Scientist: How does a nanobody grip helices that mix greasy patches with threonines and charged side chains? That is the problem posed by our target, an Asp23/Gls24 family envelope stress response protein from Anaerococcus.

Target: MAREFKYGSVKIANETIETIAKTAAEEINGVVELEELDSKELKKASNISVFEGFVTIDLNLVLRADVNVRKTIKHVQENVKRQVETMTGLLVKRVNVQVNSLKI

Starting nanobody: EVQLVESGGGVVQPGGSLRLSCAASGSIISKYSMAWYRQAPGKQRELVALILRKDKTVSADSVKGRFTISRVNAKDTVYLQMNSLRPEDTALYYCYMGQYKYGGPPNYWGQGTLVTVSS

Predicted structure:
Amino acid sequence: MAREFKYGSVKIANETIETIAKTAAEEINGVVELEELDSKELKKASNISVFEGFVTIDLNLVLRADVNVRKTIKHVQENVKRQVETMTGLLVKRVNVQVNSLKI
Amino acid sequence: EVQLVESGGGVVQPGGSLRLSCAASGSIISKYSMAWYRQAPGKQRELVALILRKDKTVSADSVKGRFTISRVNAKDTVYLQMNSLRPEDTALYYCYMGQYKYGGPPNYWGQGTLVTVSS
């Protein structure tokens, strides 16, 4: 059976979309996992906006200092879009990534 | 070729329990995110629960506290433990493998297993 999920009413909570997005971001080499961050780093919240079946995802990430930041951000954006779309059936309009800091 | 085969569906009374299984072949499930979706007659297919590569799990609000997704990577099998079943849980339940790596293989769906919750 081929995947037919493209647009539709939102049946998935924003918290679920956020979890998928953050986990997808953490899969990219160079992204510091949430469990490795202190509480102040965690307070910079990600944001999920849904409008008529389109999702905009705003991520605040910490990267390791030894990676190419621009390339890493691009890989994050691609993987987050892919995983959110494949897991939820929603269409991701945009993935915005802010790098809050670099970690040694 | 990846194949996903669901089992464990059936008829159960409200308040009962069922455990669904999804056996994967042709792939190593630990490398991918896995999910259960369901579709009731006349409704859109909806996410029920997911388990991500690092075994982080998320469940839909409608099943939180009642359904638990898990997997045993050595068996390439994903489970859905369904407790406190309600008539509104009646649906065809699909196993799903999501591909997350840049340039990785395509997504896969099982054919579904029917769960009927009725008195």
């Amino acid at each position: 059976m081929a995947r037919e999920f493209k647009y539709g009413s939102v049946k998935i909570a924003n918290e679920t979309i956020e979890t998928i997005a953050k986990t997808a971001a953490e899969e990219i080499n160079g992204v510091v996992e949430l469990e490795e961050l202190d509480s102040k780093e965690l307070k910079k919240a990600s944001n999920i906006s849904v409008f008529e079946g389109f999702v905009t995802i705003d991520l605040n990430l910490v990267l390791r200092a030894d990676v190419n930041v621009r390339k890493t951000i691009k890989h994050v954006q691609e993987n987050v879009k892919r995983q959110v779309e494949t897991m939820t059936g929603l269409l991701v309009k945009r993935v915005n990534v802010q790098v809050n800091s670099l970690k040694i | 070729e990846v194949q996903l085969v669901e089992s464990g569906g059936g008829v159960v009374q409200p308040g009962g329990s069922l455990r669904l299984s999804c056996a994967a072949s042709g792939s190593i499930i630990s490398k991918y995110s896995m999910a259960w979706y369901r579709q009731a007659p006349g409704k859109q297919r909806e996410l029920v629960a997911l388990i991500l590569r690092k075994d982080k799990t998320v469940s839909a609000d409608s099943v939180k506290g009642r359904f638990t997704i898990s997997r045993v990577n050595a068996k390439d099998t994903v489970y859905l433990q369904m407790n406190s079943l309600r008539p509104e849980d009646t649906a065809l339940y699909y196993c799903y493998m999501g591909q997350y790596k840049y340039g990785g293989p395509p997504n896969y769906w099982g054919q579904g297993t029917l769960v009927t919750v009725s008195s």

Colleague: Nothing here is measured; structures and outcomes alike come from prediction. Numbering runs sequentially along each chain, without an antibody scheme. Every change is in the nanobody, and each mutant is compared with the template, the best design so far.

Scientist: Take Leu52→Phe + Arg53→Lys + Tyr100→Arg + Asn107→Asp. In CDR2, Leu52 rests on target Thr23 and Arg53 pairs with Glu27; the CDR3 pair graze Thr86. Any predicted binding penalty?

Colleague: Yes, a predicted penalty. No reliable pose emerges, so contacts cannot explain it.

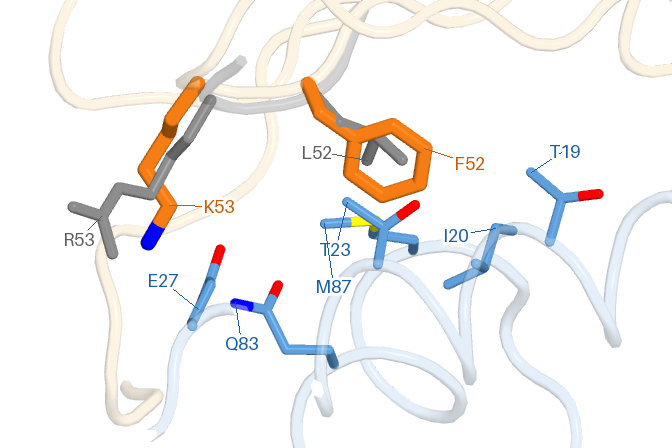
Leu52→Phe and Arg53→Lys near target Thr23 and Glu27, with old side chains gray, new ones orange and target residues blue. Only one of the repeated predictions is pictured each time, with dashes for its possible hydrogen bonds; the text counts only contacts that most of the models share.

Scientist: Ser33 in CDR1 and Tyr96 in CDR3 touch target Met87, and Tyr96 hydrogen-bonds to Thr86's backbone. True or false: Ser33→Thr + Tyr96→His is predicted to bind less tightly.

Colleague: True, as modelled. The placement is uncertain; perhaps histidine covers the methionine less well.

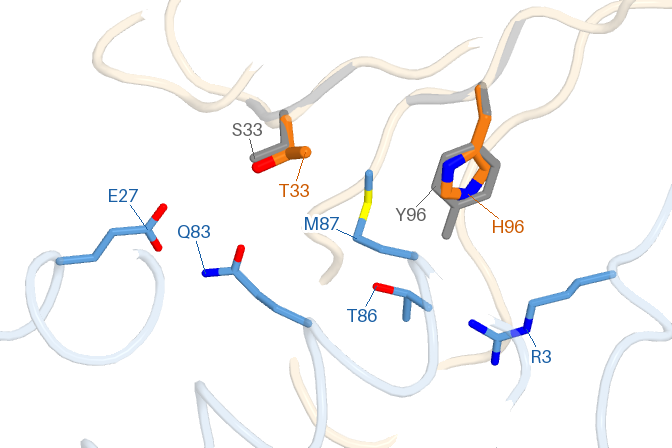
Tyr96→His and Ser33→Thr, overlaid on the template's pose, near target Thr86 and Met87.

Scientist: Does Leu52→Ile + Lys56→Pro + Tyr100→Glu + Gly103→Tyr improve modelled binding? The first three touch target Thr23, Thr19 and, faintly, Thr86; Gly103 has no regular partner.

Colleague: No, predicted binding worsens, with no dependable pose. Proline might strain CDR2, but nothing isolates it.

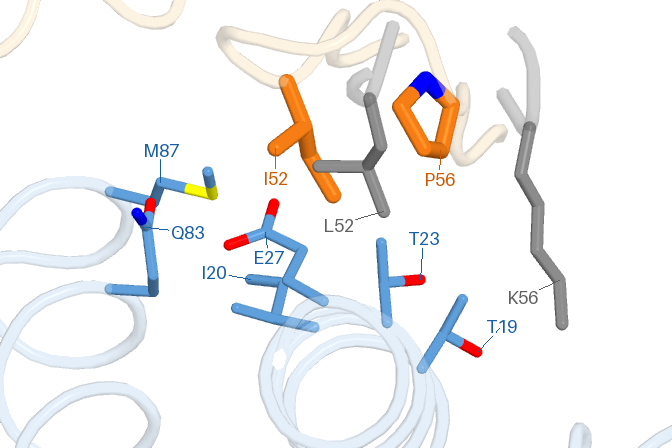
Leu52→Ile and Lys56→Pro near target Thr19 and Thr23.

Scientist: Any expected penalty from Arg53→Ser + Lys56→Arg + Val58→Ser + Gln99→Lys? Arg53 pairs with target Glu27, Lys56 touches Thr19, Val58 covers Thr16 and Thr19, and Gln99 brushes Thr86.

Colleague: None predicted, and no bonus, so the template stays. In a different pose, Ser53 hydrogen-bonds to target Thr23, Arg56 pairs with Glu15, Ser58 loses steady contact, and Lys99 skims Glu27 and Gln83. Gains and losses may cancel.

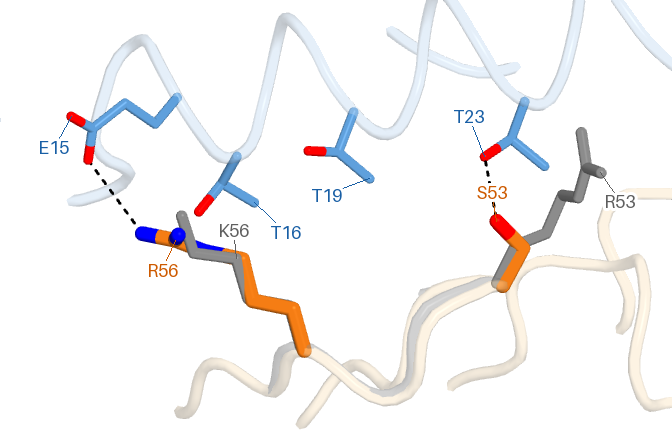
Arg53→Ser and Lys56→Arg near target Glu15 and Thr23, with the old binder overlaid on the new pose.

Scientist: True or false: Ser33→Asn + Lys56→Arg + Val58→Ser + Tyr100→Phe is expected to bind less tightly. The old residues touch target Met87, Thr19, Thr16 with Thr19, and marginally Thr86, respectively.

Colleague: False; predicted binding is far tighter, and this becomes the template. The pose shifts. Arg56 forms salt bridges with target Glu26 and Glu35 and hydrogen-bonds to Thr23, while Ser58 bonds to Glu15 and Thr16. Phe100 lies against Ala24, Glu27 and Gln83, and Asn33 stays on Met87. The binder's Lys54 gains Glu35 and its Tyr102 gains Glu78, though Tyr96 loses its backbone bond. Hydrogen-bond donors plausibly suit this acidic stretch, but Arg56 and Ser58 were also in the neutral mutant, so context matters.

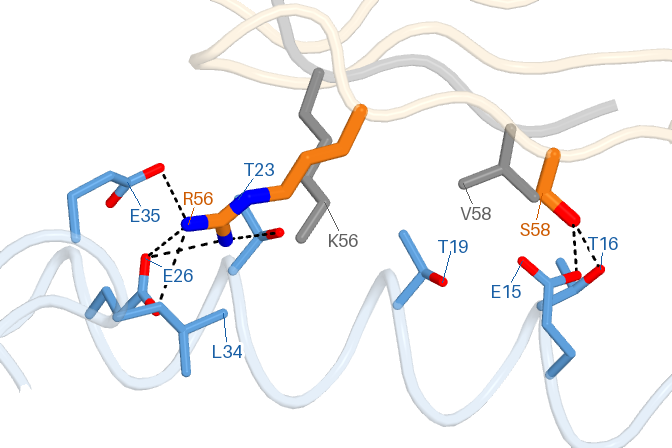
Lys56→Arg and Val58→Ser near target Glu15, Thr16, Thr23, Glu26 and Glu35.

Scientist: Does Leu52→Arg + Phe100→Leu help predicted binding? Leu52 now nestles among target Thr19, Ile20, Thr23 and Met87; Phe100 meets Ala24, Glu27 and Gln83.

Colleague: No, expected binding is far worse, and the pose is unresolved. Burying a charge in that greasy patch is probably costly, though losing the ring may contribute.

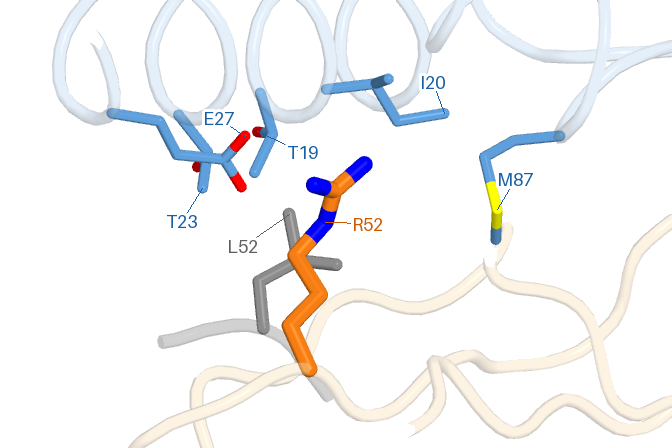
Leu52→Arg near target Thr19, Ile20, Thr23 and Met87.

Scientist: Any computed penalty from Arg56→Ser + Tyr102→Lys? Arg56 holds target Thr23, Glu26 and Glu35; Tyr102 contacts His75 and Glu78.

Colleague: Yes, the model predicts one. In a shifted pose, Ser56 only grazes target Thr19 and Thr23, and Lys102 only Arg82. New packing elsewhere apparently cannot replace the lost salt bridges and hydrogen bonds.

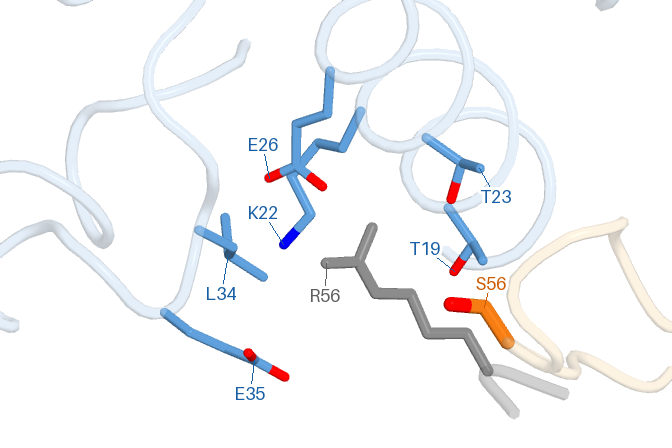
Arg56→Ser near target Thr23, Glu26 and Glu35.

Scientist: True or false: Ala35→Glu + Leu52→Ile + Phe100→Tyr + Gly104→Glu is predicted to bind less tightly. Ala35 brushes target Met87, Leu52 fills the greasy patch, Phe100 meets Ala24, Glu27 and Gln83, and Gly104 brushes Arg82.

Colleague: True, far less tightly in the prediction. No pose is trustworthy; an acid beside the methionine is one suspect.

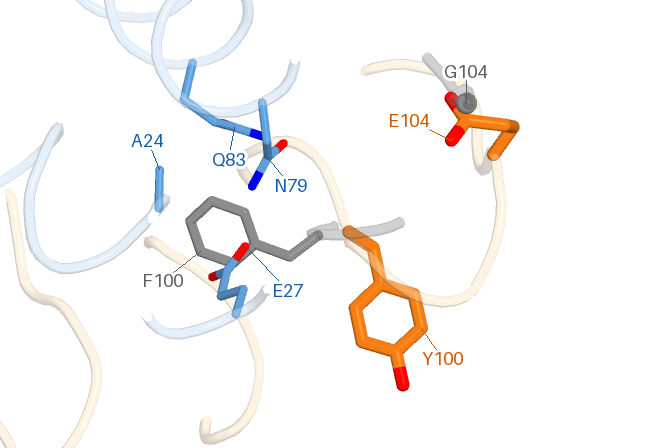
Phe100→Tyr and Gly104→Glu, overlaid on the template's pose, near target Ala24, Glu27, Asn79 and Gln83.

Scientist: Does Asn33→Pro + Lys54→Arg + Arg56→His + Tyr102→Glu improve expected binding? Asn33 touches target Met87, Lys54 pairs with Glu33 and Glu35, Arg56 with Glu26 and Glu35, and Tyr102 bonds to Glu78.

Colleague: No, computed binding falls sharply, without a settled pose. Mostly uncharged histidine may serve the glutamates poorly, and Glu102 could repel target Glu78.

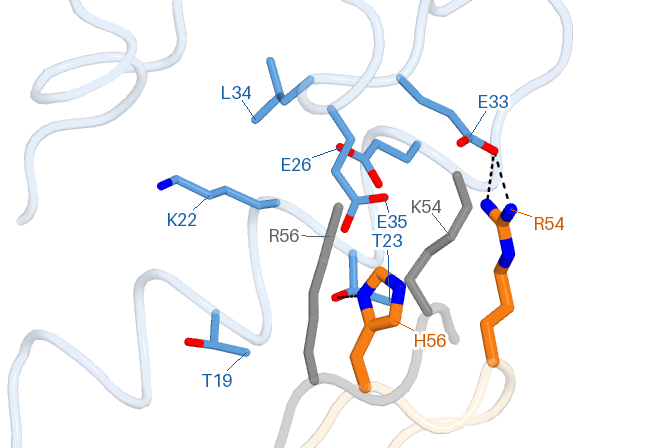
Arg56→His and Lys54→Arg near target Glu26, Glu33 and Glu35.

Scientist: Any modelled penalty from Leu50→Val + Arg56→Leu + Tyr96→Phe + Pro105→Phe? Leu50 touches target Ile20 and Met87, Arg56 holds its glutamates, Tyr96 meets Thr86 and Met87, and Pro105 grazes Arg82.

Colleague: Yes, a large predicted one. Val50 and Phe96 keep only target Met87, Leu56 rests on Thr19, and Phe105 finds no lasting partner. Thinner packing and lost salt bridges probably both hurt.

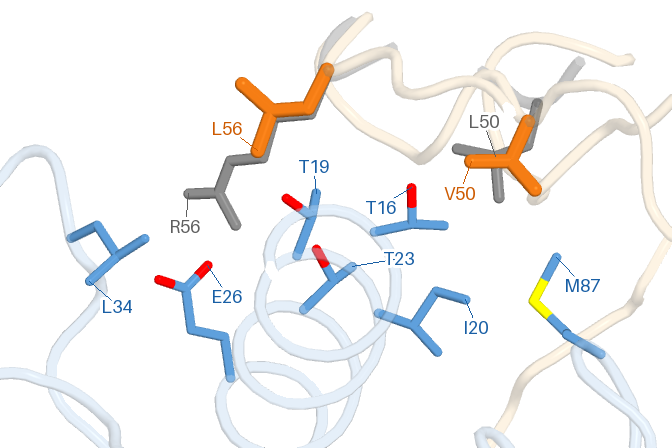
Arg56→Leu and Leu50→Val near target Thr19, Ile20, Glu26 and Met87.

Scientist: True or false: Ile28→Ser + Ser58→Val + Lys101→Phe + Tyr102→Arg is computed to bind less tightly. Ile28 lacks steady contact, Ser58 bonds to target Glu15 and Thr16, Lys101's backbone to Arg82, and Tyr102 to Glu78.

Colleague: True, by prediction. Ser28 stays uninvolved, Val58 covers target Thr16 and Thr19, Phe101 skims Asn79 and Arg82, and Arg102 bonds to His75 and touches Asn79. Valine has no hydroxyl to hydrogen-bond with, which may explain part of the loss.

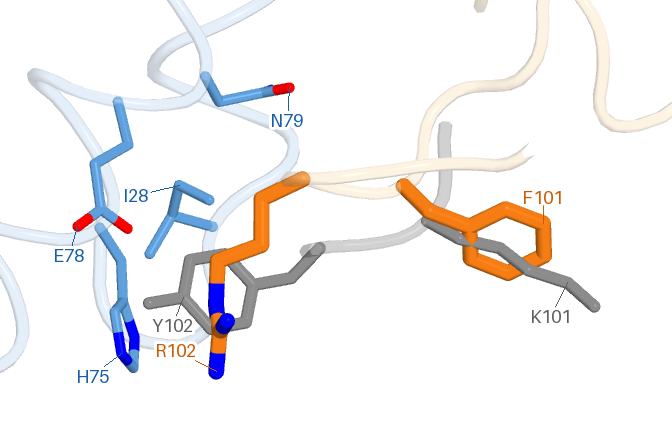
Tyr102→Arg and Lys101→Phe near target His75, Glu78 and Asn79.

Scientist: Does Lys54→Asn + Ser58→Asn help predicted binding? Lys54 pairs with target Glu33 and Glu35; Ser58 bonds to Glu15 and Thr16.

Colleague: No, modelled binding is much weaker and the placement doubtful. Asparagine cannot form salt bridges, and may be too bulky at 58.

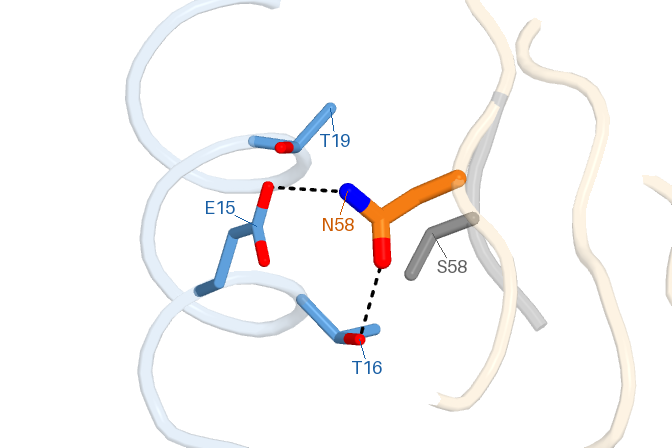
Ser58→Asn near target Glu15, Thr16 and Thr19.

Scientist: Any predicted penalty from Asn33→Ser + Arg56→Lys + Ser58→Val + Pro106→Leu? The first three hold target Met87, the Thr23 and glutamate cluster, and Glu15 with Thr16, respectively; Pro106 has no steady partner.

Colleague: Yes, a heavy one is expected, with no convincing pose. Three changes restore starting residues, suggesting that Asn33, Arg56 and Ser58 matter as a group.

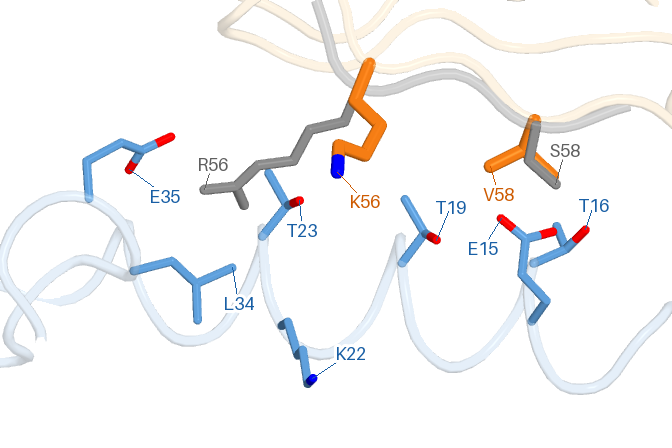
Arg56→Lys and Ser58→Val, overlaid on the template's pose, near target Glu15, Thr16, Thr23 and Glu35.

Scientist: True or false: Pro105→Gln + Pro106→Asn is expected to bind less tightly. In CDR3, Pro105 just reaches target Arg82, and Pro106 holds nothing consistently.

Colleague: False; it is predicted to bind more tightly and becomes the template. Gln105 hydrogen-bonds to target Arg82 and lies against it, and the binder's Phe100 gains Met87. Asn106 finds no partner. The amide probably suits arginine, and removing prolines may let the loop settle.

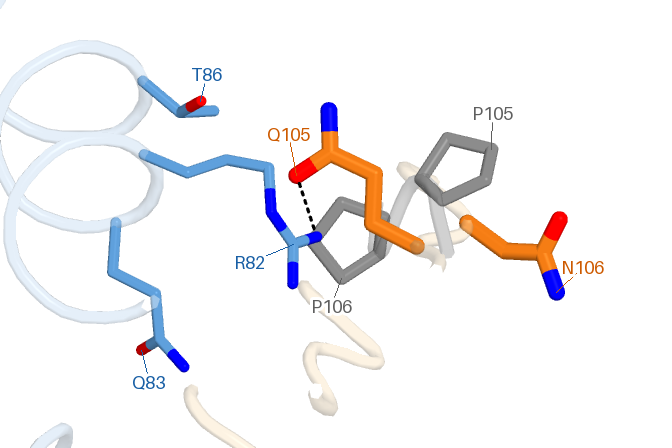
Pro105→Gln and Pro106→Asn near target Arg82, Gln83 and Thr86.

Scientist: Does Lys101→Phe + Asn107→Glu improve modelled binding? Lys101's backbone bonds to target Arg82; Asn107 brushes Thr86.

Colleague: Yes, as computed, and both carry forward. Glu107 settles against target Thr86, while Phe101 merely grazes Arg82. Less positive charge near that arginine might help, but Phe101 also appeared in a mutant predicted to be weaker, and the contacts explain little.

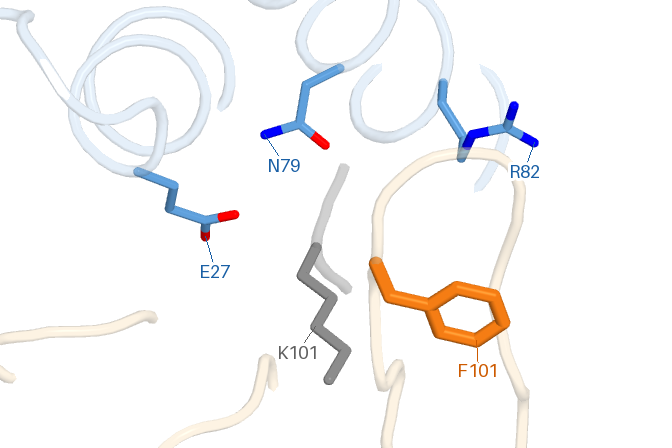
Lys101→Phe near target Glu27, Asn79 and Arg82.

Scientist: Any expected penalty from Lys54→Arg + Ser58→Gly + Tyr96→Pro + Phe101→Leu? Lys54 holds target Glu33 and Glu35, Ser58 bonds to Glu15 and Thr16, Tyr96 touches Met87, and Phe101 grazes Arg82.

Colleague: Yes, a large predicted penalty. The pose shifts, and Arg54, Gly58 and Pro96 all lose steady contact. Leu101 reaches target Met87, apparently too little to replace those anchors.

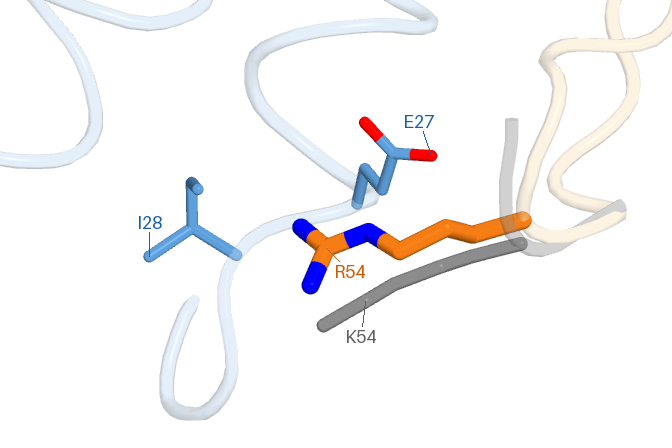
Lys54→Arg near target Glu27 and Ile28, with the old binder overlaid on the new pose.

Scientist: Which design comes out best?

Colleague: The template carrying Ser33→Asn + Lys56→Arg + Val58→Ser + Tyr100→Phe + Lys101→Phe + Pro105→Gln + Pro106→Asn + Asn107→Glu. Its modelled interface is confident, and its predicted binding far exceeds the start's.

Final nanobody: EVQLVESGGGVVQPGGSLRLSCAASGSIISKYNMAWYRQAPGKQRELVALILRKDRTSSADSVKGRFTISRVNAKDTVYLQMNSLRPEDTALYYCYMGQFFYGGQNEYWGQGTLVTVSS

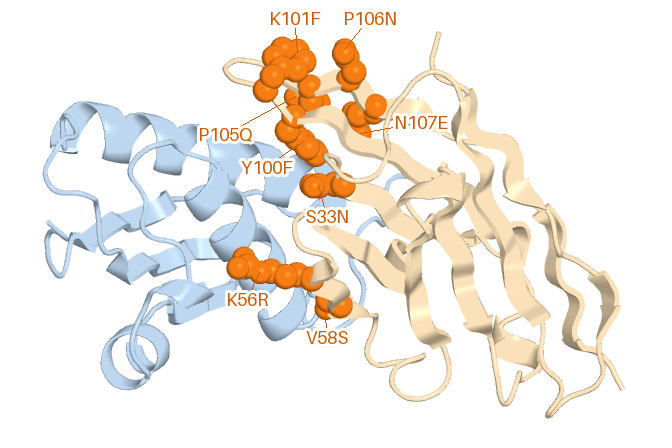
The final complex, target pale blue and binder pale orange, with side chains that differ from the start as orange spheres.

Scientist: So what does this target want?

Colleague: The predictions favor a hydrophobic center: binder Leu50 and Leu52 over target Ile20 and Met87, with the rings of Tyr96 and Phe100 also on Met87. Beside it, they favor positive charges, binder Arg53, Lys54 and Arg56, facing target Glu26, Glu33 and Glu35. A small hydroxyl at binder 58 suits target Glu15 and Thr16, and amides at 33 and 105 suit target Gln83 and Arg82. They disfavor charge in the greasy center, smaller side chains around it, and replacing Lys54 or Arg56, even with each other's residue type. Since changes always came in groups, each preference remains an inference.